Antibody Fv designs against the FAD assembly factor SdhE

The binder covered a mostly helical surface of SdhE from Gammaproteobacteria, where a patch of leucine and valine side chains lay among charged residues, next to the protein's C-terminal tail. All structures and binding outcomes described here were computed, with no affinity measurements behind them.

Target sequence: MDSIKRARLGWRCRRGMRELDVLLMRYMDRDYERADAAEQAAFETLLDFQDPEILDLLTGRLTAQDVRLQDVVERLLSND

Starting design: VH: QVQLVQSGAEVKKPGASVKVSCKASGYDFDDLIIHWVRQAPGQGLEYMGWILLMLDRSNYAQKFQGRVTMTRDTSISTVYMEVRRLRSDDTAVYYCATKQNGYDVWGQGTLVTVSS VL: DIVMTQSPSSLSASVGDRVTITCRASQNINSYLHWYQHEPGKAPKLLIYAASNLQGGVTSRFSGSGSGTDFTLTISTLQPEDFATYYCLQYRSLLRTFGGGTKVDIK

The predicted pose of the binder on its target:
């Protein structure tokens, strides 16, 4: 992966909220490069959401209708 | 390195409840997700659910919905798993587990025996 | 729930044998599958993560393959310490599920 793209994604993961920062950065560190292109695109889409929307997805108050986005949410919660 | 230490064996009667503790030491407690797995005598491994400590979010396998509760006490770095309305087929060894730096960390297991 | 059908449920084998164990998922789980070894009285041991990756500290006699719905664990040359029960675990969904297990007994 392009080092500039990785750095840019890393910056987008740092939201200033510990819960989001930990989960999003963990995905970047462990999962992003191993994911297929569709999942990578879904993760980048997730980063365009507002923090309250991301938190609603992670807490289960909101369920993603897009299967690819739902896959990303489930990876964020799997710790694998 | 994270270690998980579980409470000791318990003997319970049908209809009672049991609460198994899982104390985490080492890394930041709030960053963990704790999984619970059990194995009844002569049976395979059965996944029960997980608790994500940072968000205090739990998710339970459908078989356990309504009977199992997972909770946390951050002041003593401990997760609890409670099974209510115990039946004889809840007799099992119960494990807590987490993952640290790509490696599984498992508790030692807690035998819960449910008998009249 | 995603159902994991593991086969065979048991087998007898001799030291030196090549052993093959399969898991089939009821729906596509990509490569989100782990293989575990379990001995009674001990915690399960992770062997293979993400379908095909050998866990650190695990002997290279173990290998995993497959993606989608069909997965295989192979023990190339069975050793005495390999007589145990083996489980697949899918983790694509939040509700993880184990396969039924494969007990490997000495012949």
């Amino acid at each position: 992966m392009d080092s500039i793209k990785r750095a840019r994604l890393g910056w987008r993961c740092r939201r200033g909220m510990r819960e989001l920062d930990v989960l999003l950065m963990r995905y970047m560190d462990r999962d992003y490069e191993r994911a297929d292109a569709a999942e990578q695109a879904a993760f980048e889409t997730l980063l365009d959401f507002q923090d309250p929307e991301i938190l609603d997805l992670l807490t289960g108050r909101l369920t993603a209708q897009d299967v690819r986005l739902q896959d990303v949410v489930e990876r964020l919660l799997s710790n694998d | 390195q994270v270690q998980l230490v579980q409470s000791g064996a318990e003997v319970k009667k049908p209809g009672a409840s049991v609460k198994v503790s899982c104390k985490a030491s080492g890394y930041d407690f709030d960053d963990l997700i704790i999984h619970w797995v059990r194995q009844a005598p002569g049976q395979g491994l059965e996944y029960m659910g997980w608790i994500l400590l940072m968000l205090d979010r739990s998710n339970y396998a459908q078989k356990f919905q309504g009977r199992v509760t997972m909770t946390r006490d951050t002041s003593i770095s401990t997760v609890y798993m409670e099974v209510r309305r115990l039946r004889s087929d809840d007799t099992a060894v119960y494990y807590c587990a987490t993952k640290q730096n790509g490696y599984d960390v498992w508790g030692q297991g807690t035998l819960v025996t449910v008998s009249s | 729930d995603i159902v994991m059908t593991q086969s065979p449920s048991s087998l007898s084998a001799s030291v030196g044998d090549r052993v093959t164990i399969t898991c089939r998922a009821s729906q596509n789980i990509n490569s989100y599958l782990h293989w575990y070894q379990h001995e009674p009285g001990k915690a399960p041991k992770l062997l293979i993560y993400a379908a095909s990756n050998l866990q650190g500290g695990v002997t290279s006699r173990f290998s995993g393959s497959g993606s989608g719905t069909d997965f295989t664990l192979t023990i190339s040359t069975l050793q005495p310490e390999d007589f145990a029960t083996y489980y697949c675990l899918q983790y694509r969904s939040l509700l993880r599920t184990f396969g039924g297990g494969t007990k490997v007994d000495i012949k």

Binder residues carry H: for the heavy chain or L: for the light chain, and residues without a prefix belong to the target. Numbering is sequential along each chain.

1. L:R92E was predicted to diminish binding greatly relative to the starting design. In CDR-L3, L:Arg92 had formed a salt bridge with Asp71 and a backbone hydrogen bond to Arg75. The variant could not be placed reliably, but reversing the charge probably turned attraction to Asp71 into repulsion. The starting design remained the working design.

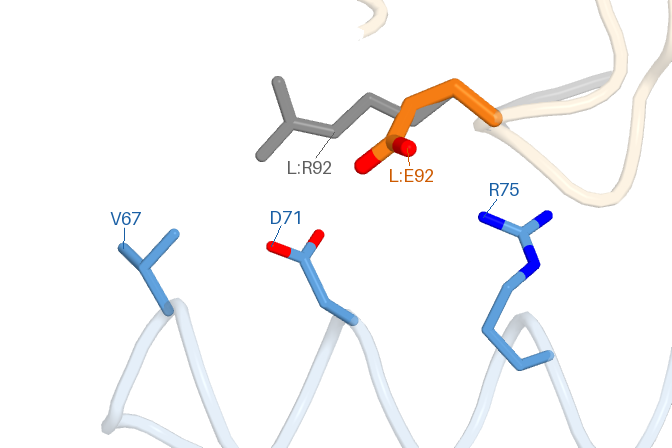
L:R92E laid onto the earlier pose near Asp71 and Arg75, with the old side chain gray, the new one orange and target residues blue. Dashes in these pictures mark polar contacts in a single prediction; the text goes by what most predictions agree on, which may be fewer bonds.

2. With L:S93R, predicted affinity was essentially unchanged, and the edit was not kept. The CDR-L3 serine had only grazed Glu74 and Arg75, whereas arginine formed salt bridges with Asp71 and Glu74. H:His35 also gained a hydrogen bond to Asn79. Losses elsewhere may have offset these gains: H:Trp50 left Leu77, and the hydrogen bonds from L:Tyr32 to Glu39 and L:Tyr91 to Arg75 disappeared.

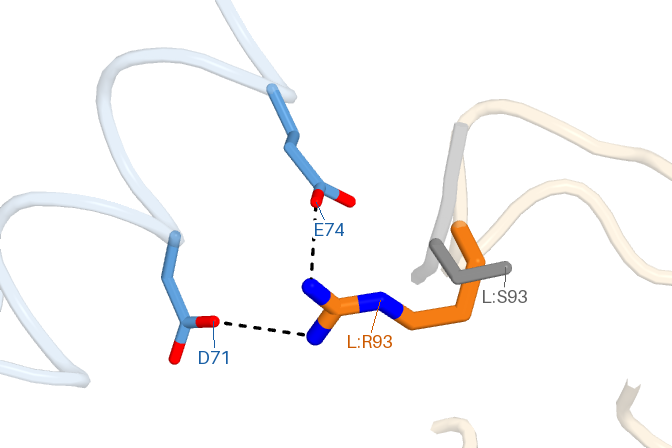
L:S93R beside Asp71 and Glu74.

3. The L:H34F design was expected to be a much weaker binder. L:His34 of CDR-L1 had hydrogen-bonded to Asp80, the target's last residue. No dependable pose emerged, but phenylalanine lacks histidine's ring nitrogens and presumably left the carboxylate facing a nonpolar surface.

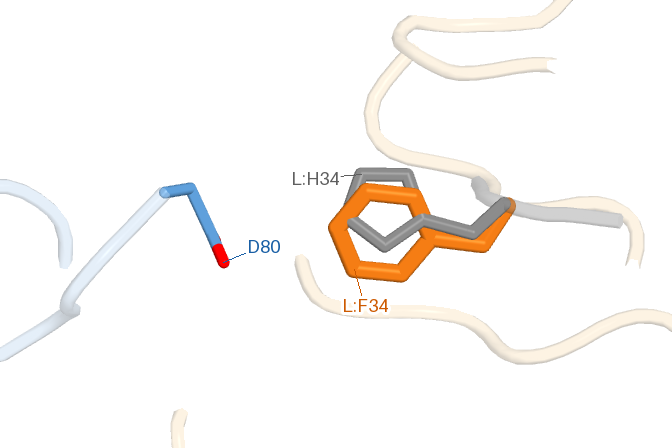
L:H34F beside Asp80.

4. L:S93K was expected to reduce affinity. Lysine replaced the serine's glancing contacts with a salt bridge to Asp71, an apparent gain that did not explain the result.

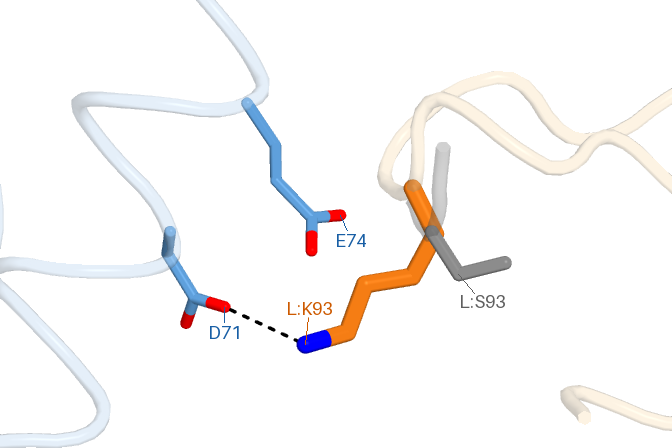
L:S93K beside Asp71 and Glu74.

5. Predicted affinity was far lower with H:M54H. In CDR-H2, the methionine had rested against Glu19 and Val22. The variant's placement was uncertain, though a rigid, polar ring plausibly fitted this surface less well than a flexible, nonpolar chain.

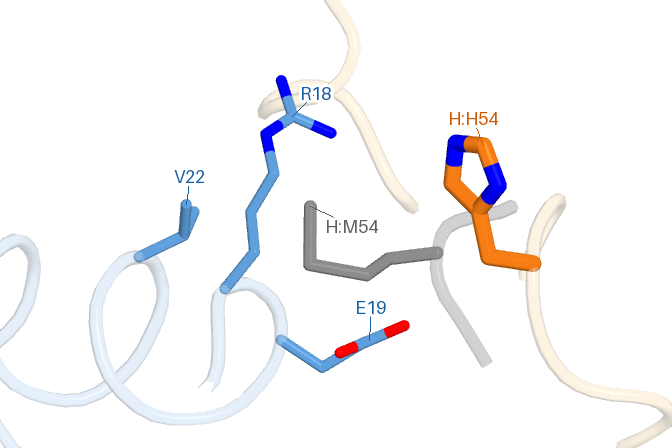
H:M54H with Arg18, Glu19 and Val22.

6. L:Y32Q was predicted to diminish binding sharply. This CDR-L1 tyrosine had both hydrogen-bonded to Glu39 and lain against Arg75. Glutamine can form hydrogen bonds too, but probably lacked the reach and flat ring to serve both partners. The modelled complex was too uncertain to confirm this.

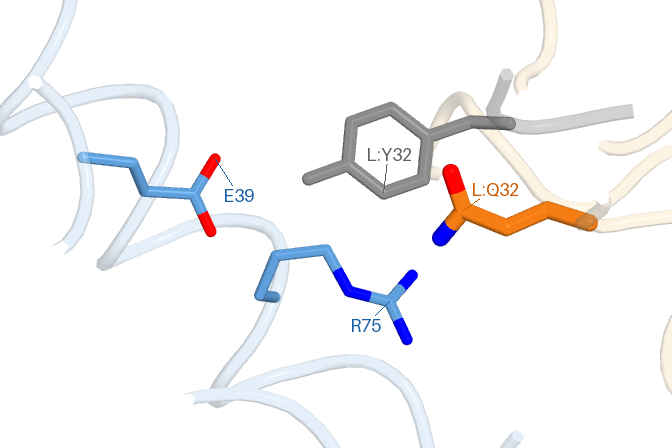
L:Y32Q with Glu39 and Arg75.

7. H:R57T gave a design expected to be a weaker binder. The CDR-H2 arginine had hydrogen-bonded to the backbone of Leu58 while lying along Leu58, Thr59 and Leu77. Threonine was probably too short to span that surface, although its own contacts could not be established.

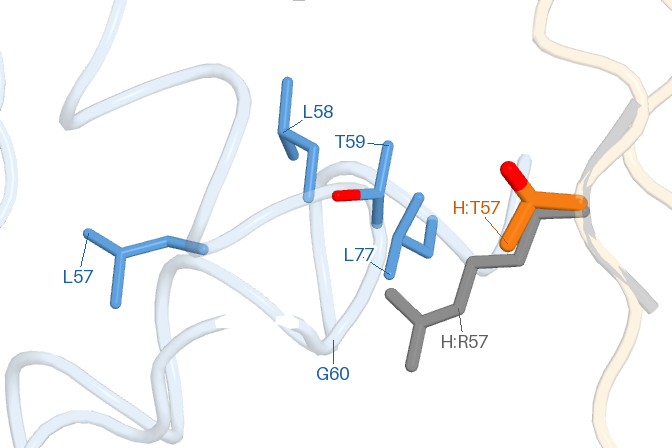
H:R57T with Leu58, Thr59 and Leu77.

8. H:K99R was predicted to boost binding. The CDR-H3 lysine had simply rested against Asp80. Arginine kept that contact and added a backbone hydrogen bond with the same residue, while H:Asp31 gained contact with Val22. The broader guanidinium group may have seated the loop better against the tail, outweighing its closeness to the like-charged Arg30. This became the working design.

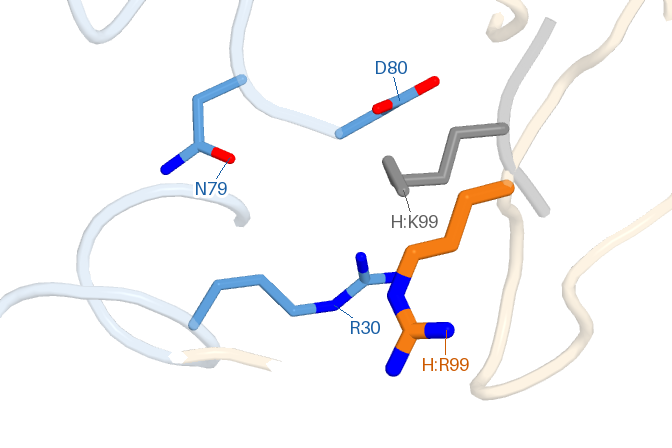
H:K99R with Arg30, Asn79 and Asp80.

9. When L:S93R was added to the new working design, predicted affinity was lower. The serine had only brushed Arg75 and Ser78, and arginine again formed salt bridges with Asp71 and Glu74. However, H:Ile33 lost contact with Asp80, H:Trp50 with Ser78, and H:Arg99 lost its backbone hydrogen bond. The bridges apparently did not repay a looser hold on the tail.

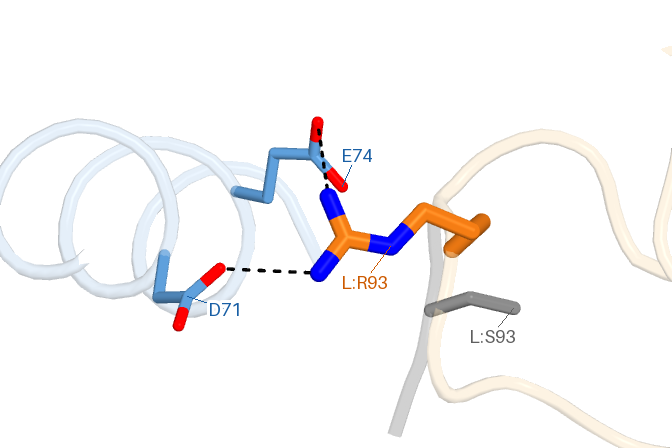
L:S93R near Asp71 and Glu74.

10. H:T98K was expected to reduce affinity. The CDR-H3 threonine had scarcely reached Asp80, and lysine found no stable partner. In CDR-H1, H:Asp28 and H:Asp31 lost their salt bridges to Arg18, and H:Asp31 its backbone hydrogen bond to Arg26. This suggested that the longer, charged side chain disturbed the neighbouring loop.

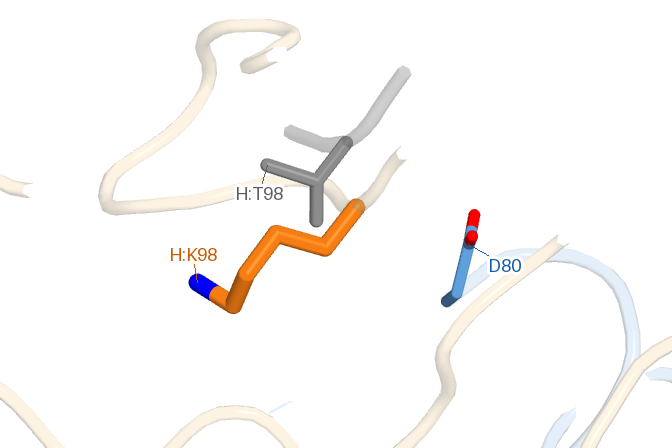
H:T98K near Asp80.

11. With L:Y32K, the design was expected to be a far weaker binder. Lysine might in principle have paired with Glu39, the tyrosine's hydrogen-bond partner, but it would also have put a positive charge beside Arg75. No trustworthy pose was found. As with glutamine, loss of the phenol ring was a likely cause.

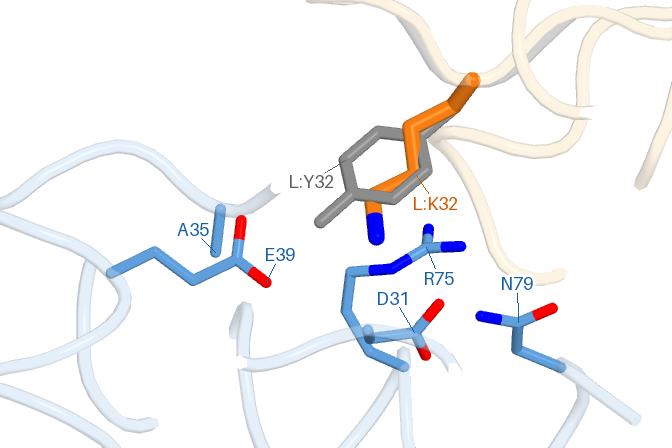
L:Y32K laid onto the earlier pose near Glu39, Arg75 and Asn79.

12. H:R99F was predicted to diminish binding severely. Arginine had lain against Arg30 and Asp80, with a backbone hydrogen bond to the latter. The variant's binding geometry was unresolved, but an uncharged ring probably suited the acidic tail much less than arginine or lysine did.

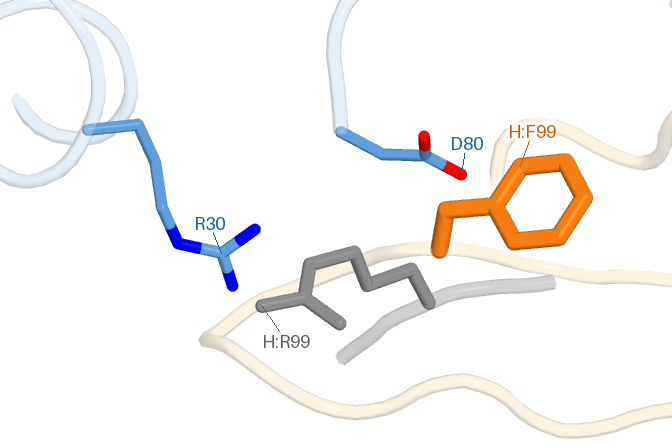
H:R99F laid onto the earlier pose near Arg30 and Asp80.

13. For H:D31E, predicted affinity was higher. Glutamate preserved the CDR-H1 aspartate's salt bridge to Arg18, contact with Val22 and backbone hydrogen bond to Arg26, and it also packed against Arg18. H:Asp30 took over from H:Asp28 in pairing with Arg18, and L:Asn30 gained a hydrogen bond to Asp36. The extra methylene seemed to improve the fit while keeping the charge. The edit was carried into the working design.

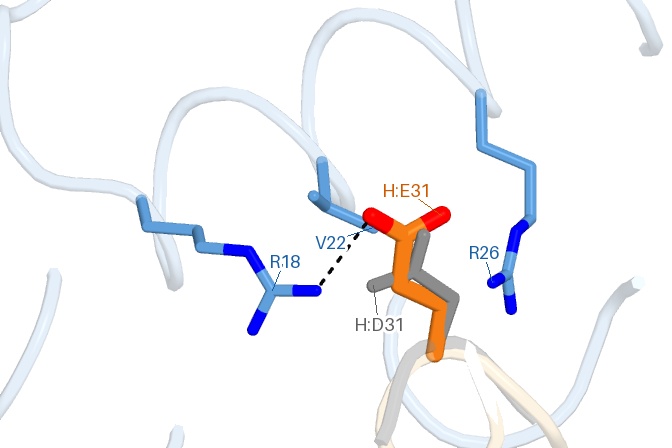
H:D31E with Arg18, Val22 and Arg26.

14. L:S93R, now alongside H:D31E+H:K99R, was expected to reduce affinity. In place of serine's faint contacts, arginine formed a salt bridge with Asp71 and leaned on Glu74. Backbone hydrogen bonds appeared from H:Arg99 to Asn79 and L:Leu94 to Glu74, and L:Tyr91 met Asp80. However, H:Ile33 left Ser78 and Asp80, and H:His35 lost its hydrogen bond to Asp80, which may have mattered more.

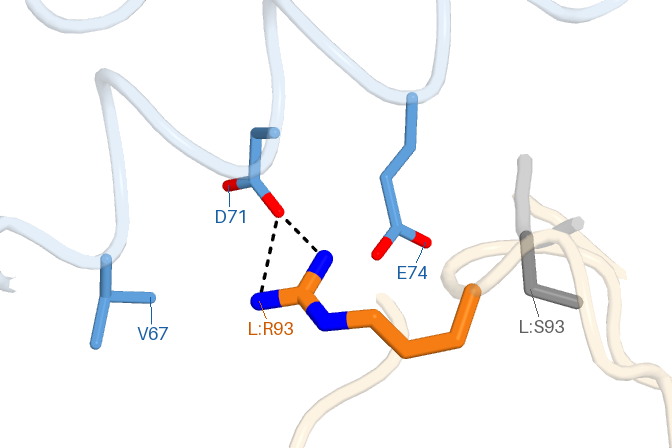
L:S93R with Val67, Asp71 and Glu74.

15. The H:L52S design was expected to be a much weaker binder. The CDR-H2 leucine had nestled against Leu23 and Leu77, whereas serine made no lasting contact. H:Ile33 and H:Trp50 also lost their packing around the tail. A small, polar side chain probably left the hydrophobic patch poorly covered and its neighbours less well supported.

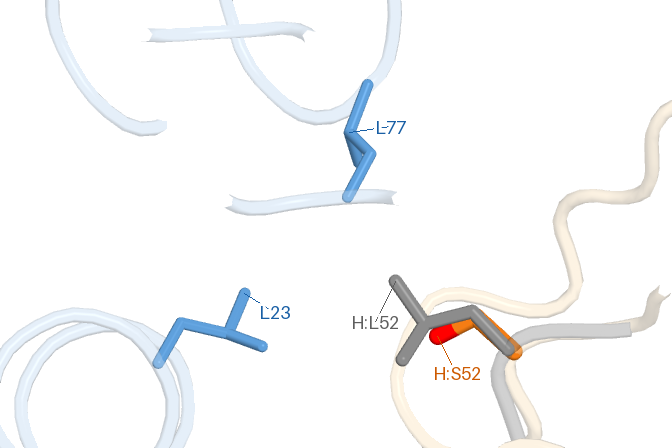
H:L52S with Leu23 and Leu77.

16. The reversion H:R99K was predicted to diminish binding. Lysine still touched Asp80 but lacked the backbone hydrogen bond and the packing against Arg30, and L:Asn30 lost its bond to Asp36. This agreed with design 8, indicating that positive charge alone did not account for arginine's advantage.

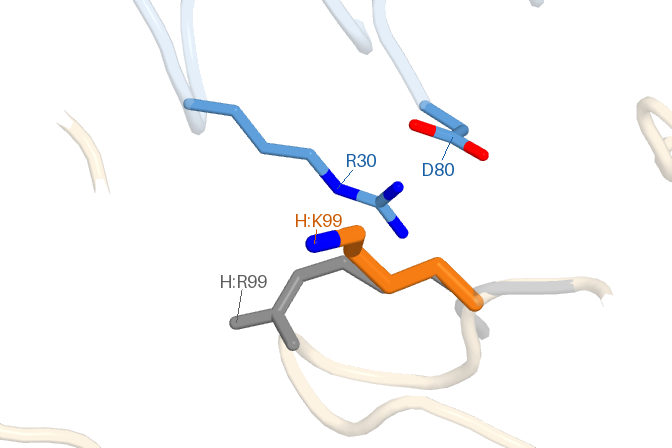
H:R99K with Arg30 and Asp80.

17. Predicted affinity was far lower after L:R96Y. The CDR-L3 arginine had formed a salt bridge with Asp80 and a hydrogen bond to the backbone of Ser78. Tyrosine still bonded to Ser78 but could not supply the charge. Although L:Tyr91 gained contact with Asp80, H:Ile33 and H:His35 lost theirs, and H:Trp50 left Ser78. The salt bridge therefore appeared to help position the tail between the chains.

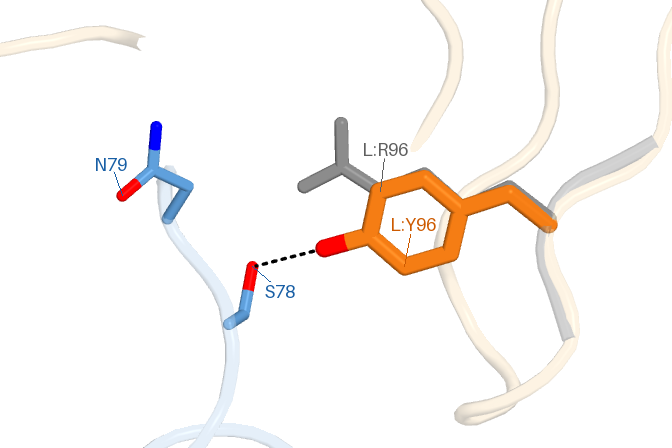
L:R96Y near Ser78 and Asn79, with the old binder laid onto the new pose.

18. H:L55T was expected to reduce affinity greatly. The CDR-H2 leucine had packed against Glu19 and Leu58, while threonine only skimmed Leu58 and Thr59. H:Arg99 also lost its backbone hydrogen bond to Asp80. The shorter, more polar side chain probably could not fill the space.

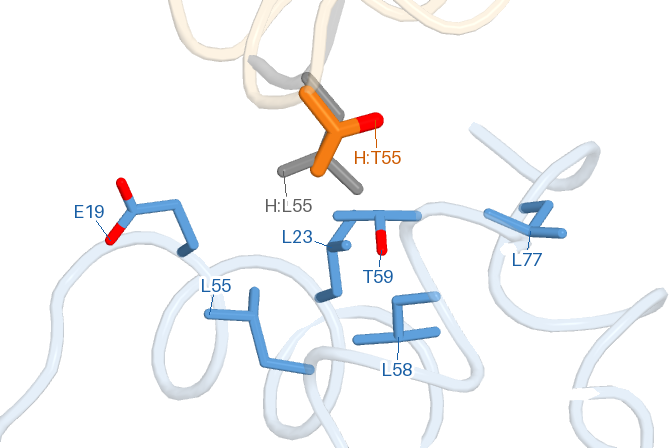
H:L55T with target residues Glu19, Leu23, Leu58 and Thr59.

The best design overall was design 13, carrying H:D31E+H:K99R, and its predicted affinity was far higher than that of the starting design.

Final design: VH: QVQLVQSGAEVKKPGASVKVSCKASGYDFDELIIHWVRQAPGQGLEYMGWILLMLDRSNYAQKFQGRVTMTRDTSISTVYMEVRRLRSDDTAVYYCATRQNGYDVWGQGTLVTVSS VL: DIVMTQSPSSLSASVGDRVTITCRASQNINSYLHWYQHEPGKAPKLLIYAASNLQGGVTSRFSGSGSGTDFTLTISTLQPEDFATYYCLQYRSLLRTFGGGTKVDIK

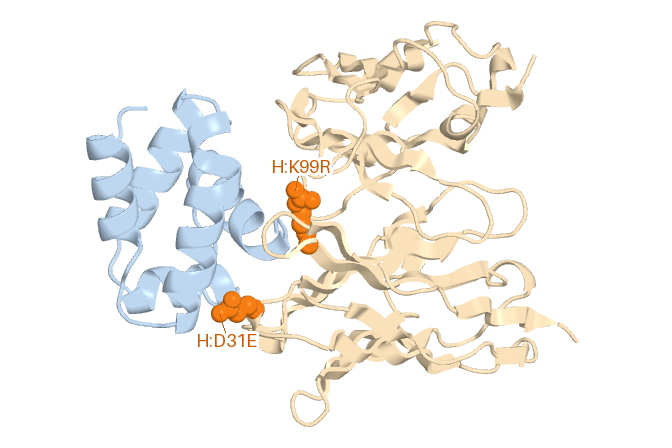
The final complex, with the target pale blue, the binder pale orange and the side chains changed by H:D31E+H:K99R as orange spheres.

The predictions favored polar and positive partners around the target's Asp80: a salt bridge from L:Arg96, a hydrogen bond from H:His35, and arginine at H:99 in preference to lysine and especially phenylalanine. Histidine was also preferred to phenylalanine at L:34. Over the patch around Val22, Leu23, Leu58 and Leu77, they favored the sizeable nonpolar side chains of H:Leu52, H:Met54 and H:Leu55, flanked by H:Trp50 and the long H:Arg57. Elsewhere, they favored glutamate at H:31 against Arg18, arginine at L:92 against Asp71, and tyrosine at L:32 between Glu39 and Arg75.

The edits that raised predicted affinity kept an existing charge and extended its reach. The predictions disfavored smaller or more polar residues on the hydrophobic patch, aromatic replacements for the basic residues at the tail, charge reversal opposite Asp71, and lysine at H:98. They gave no reason to add a positive charge at L:93, where new salt bridges never improved predicted binding.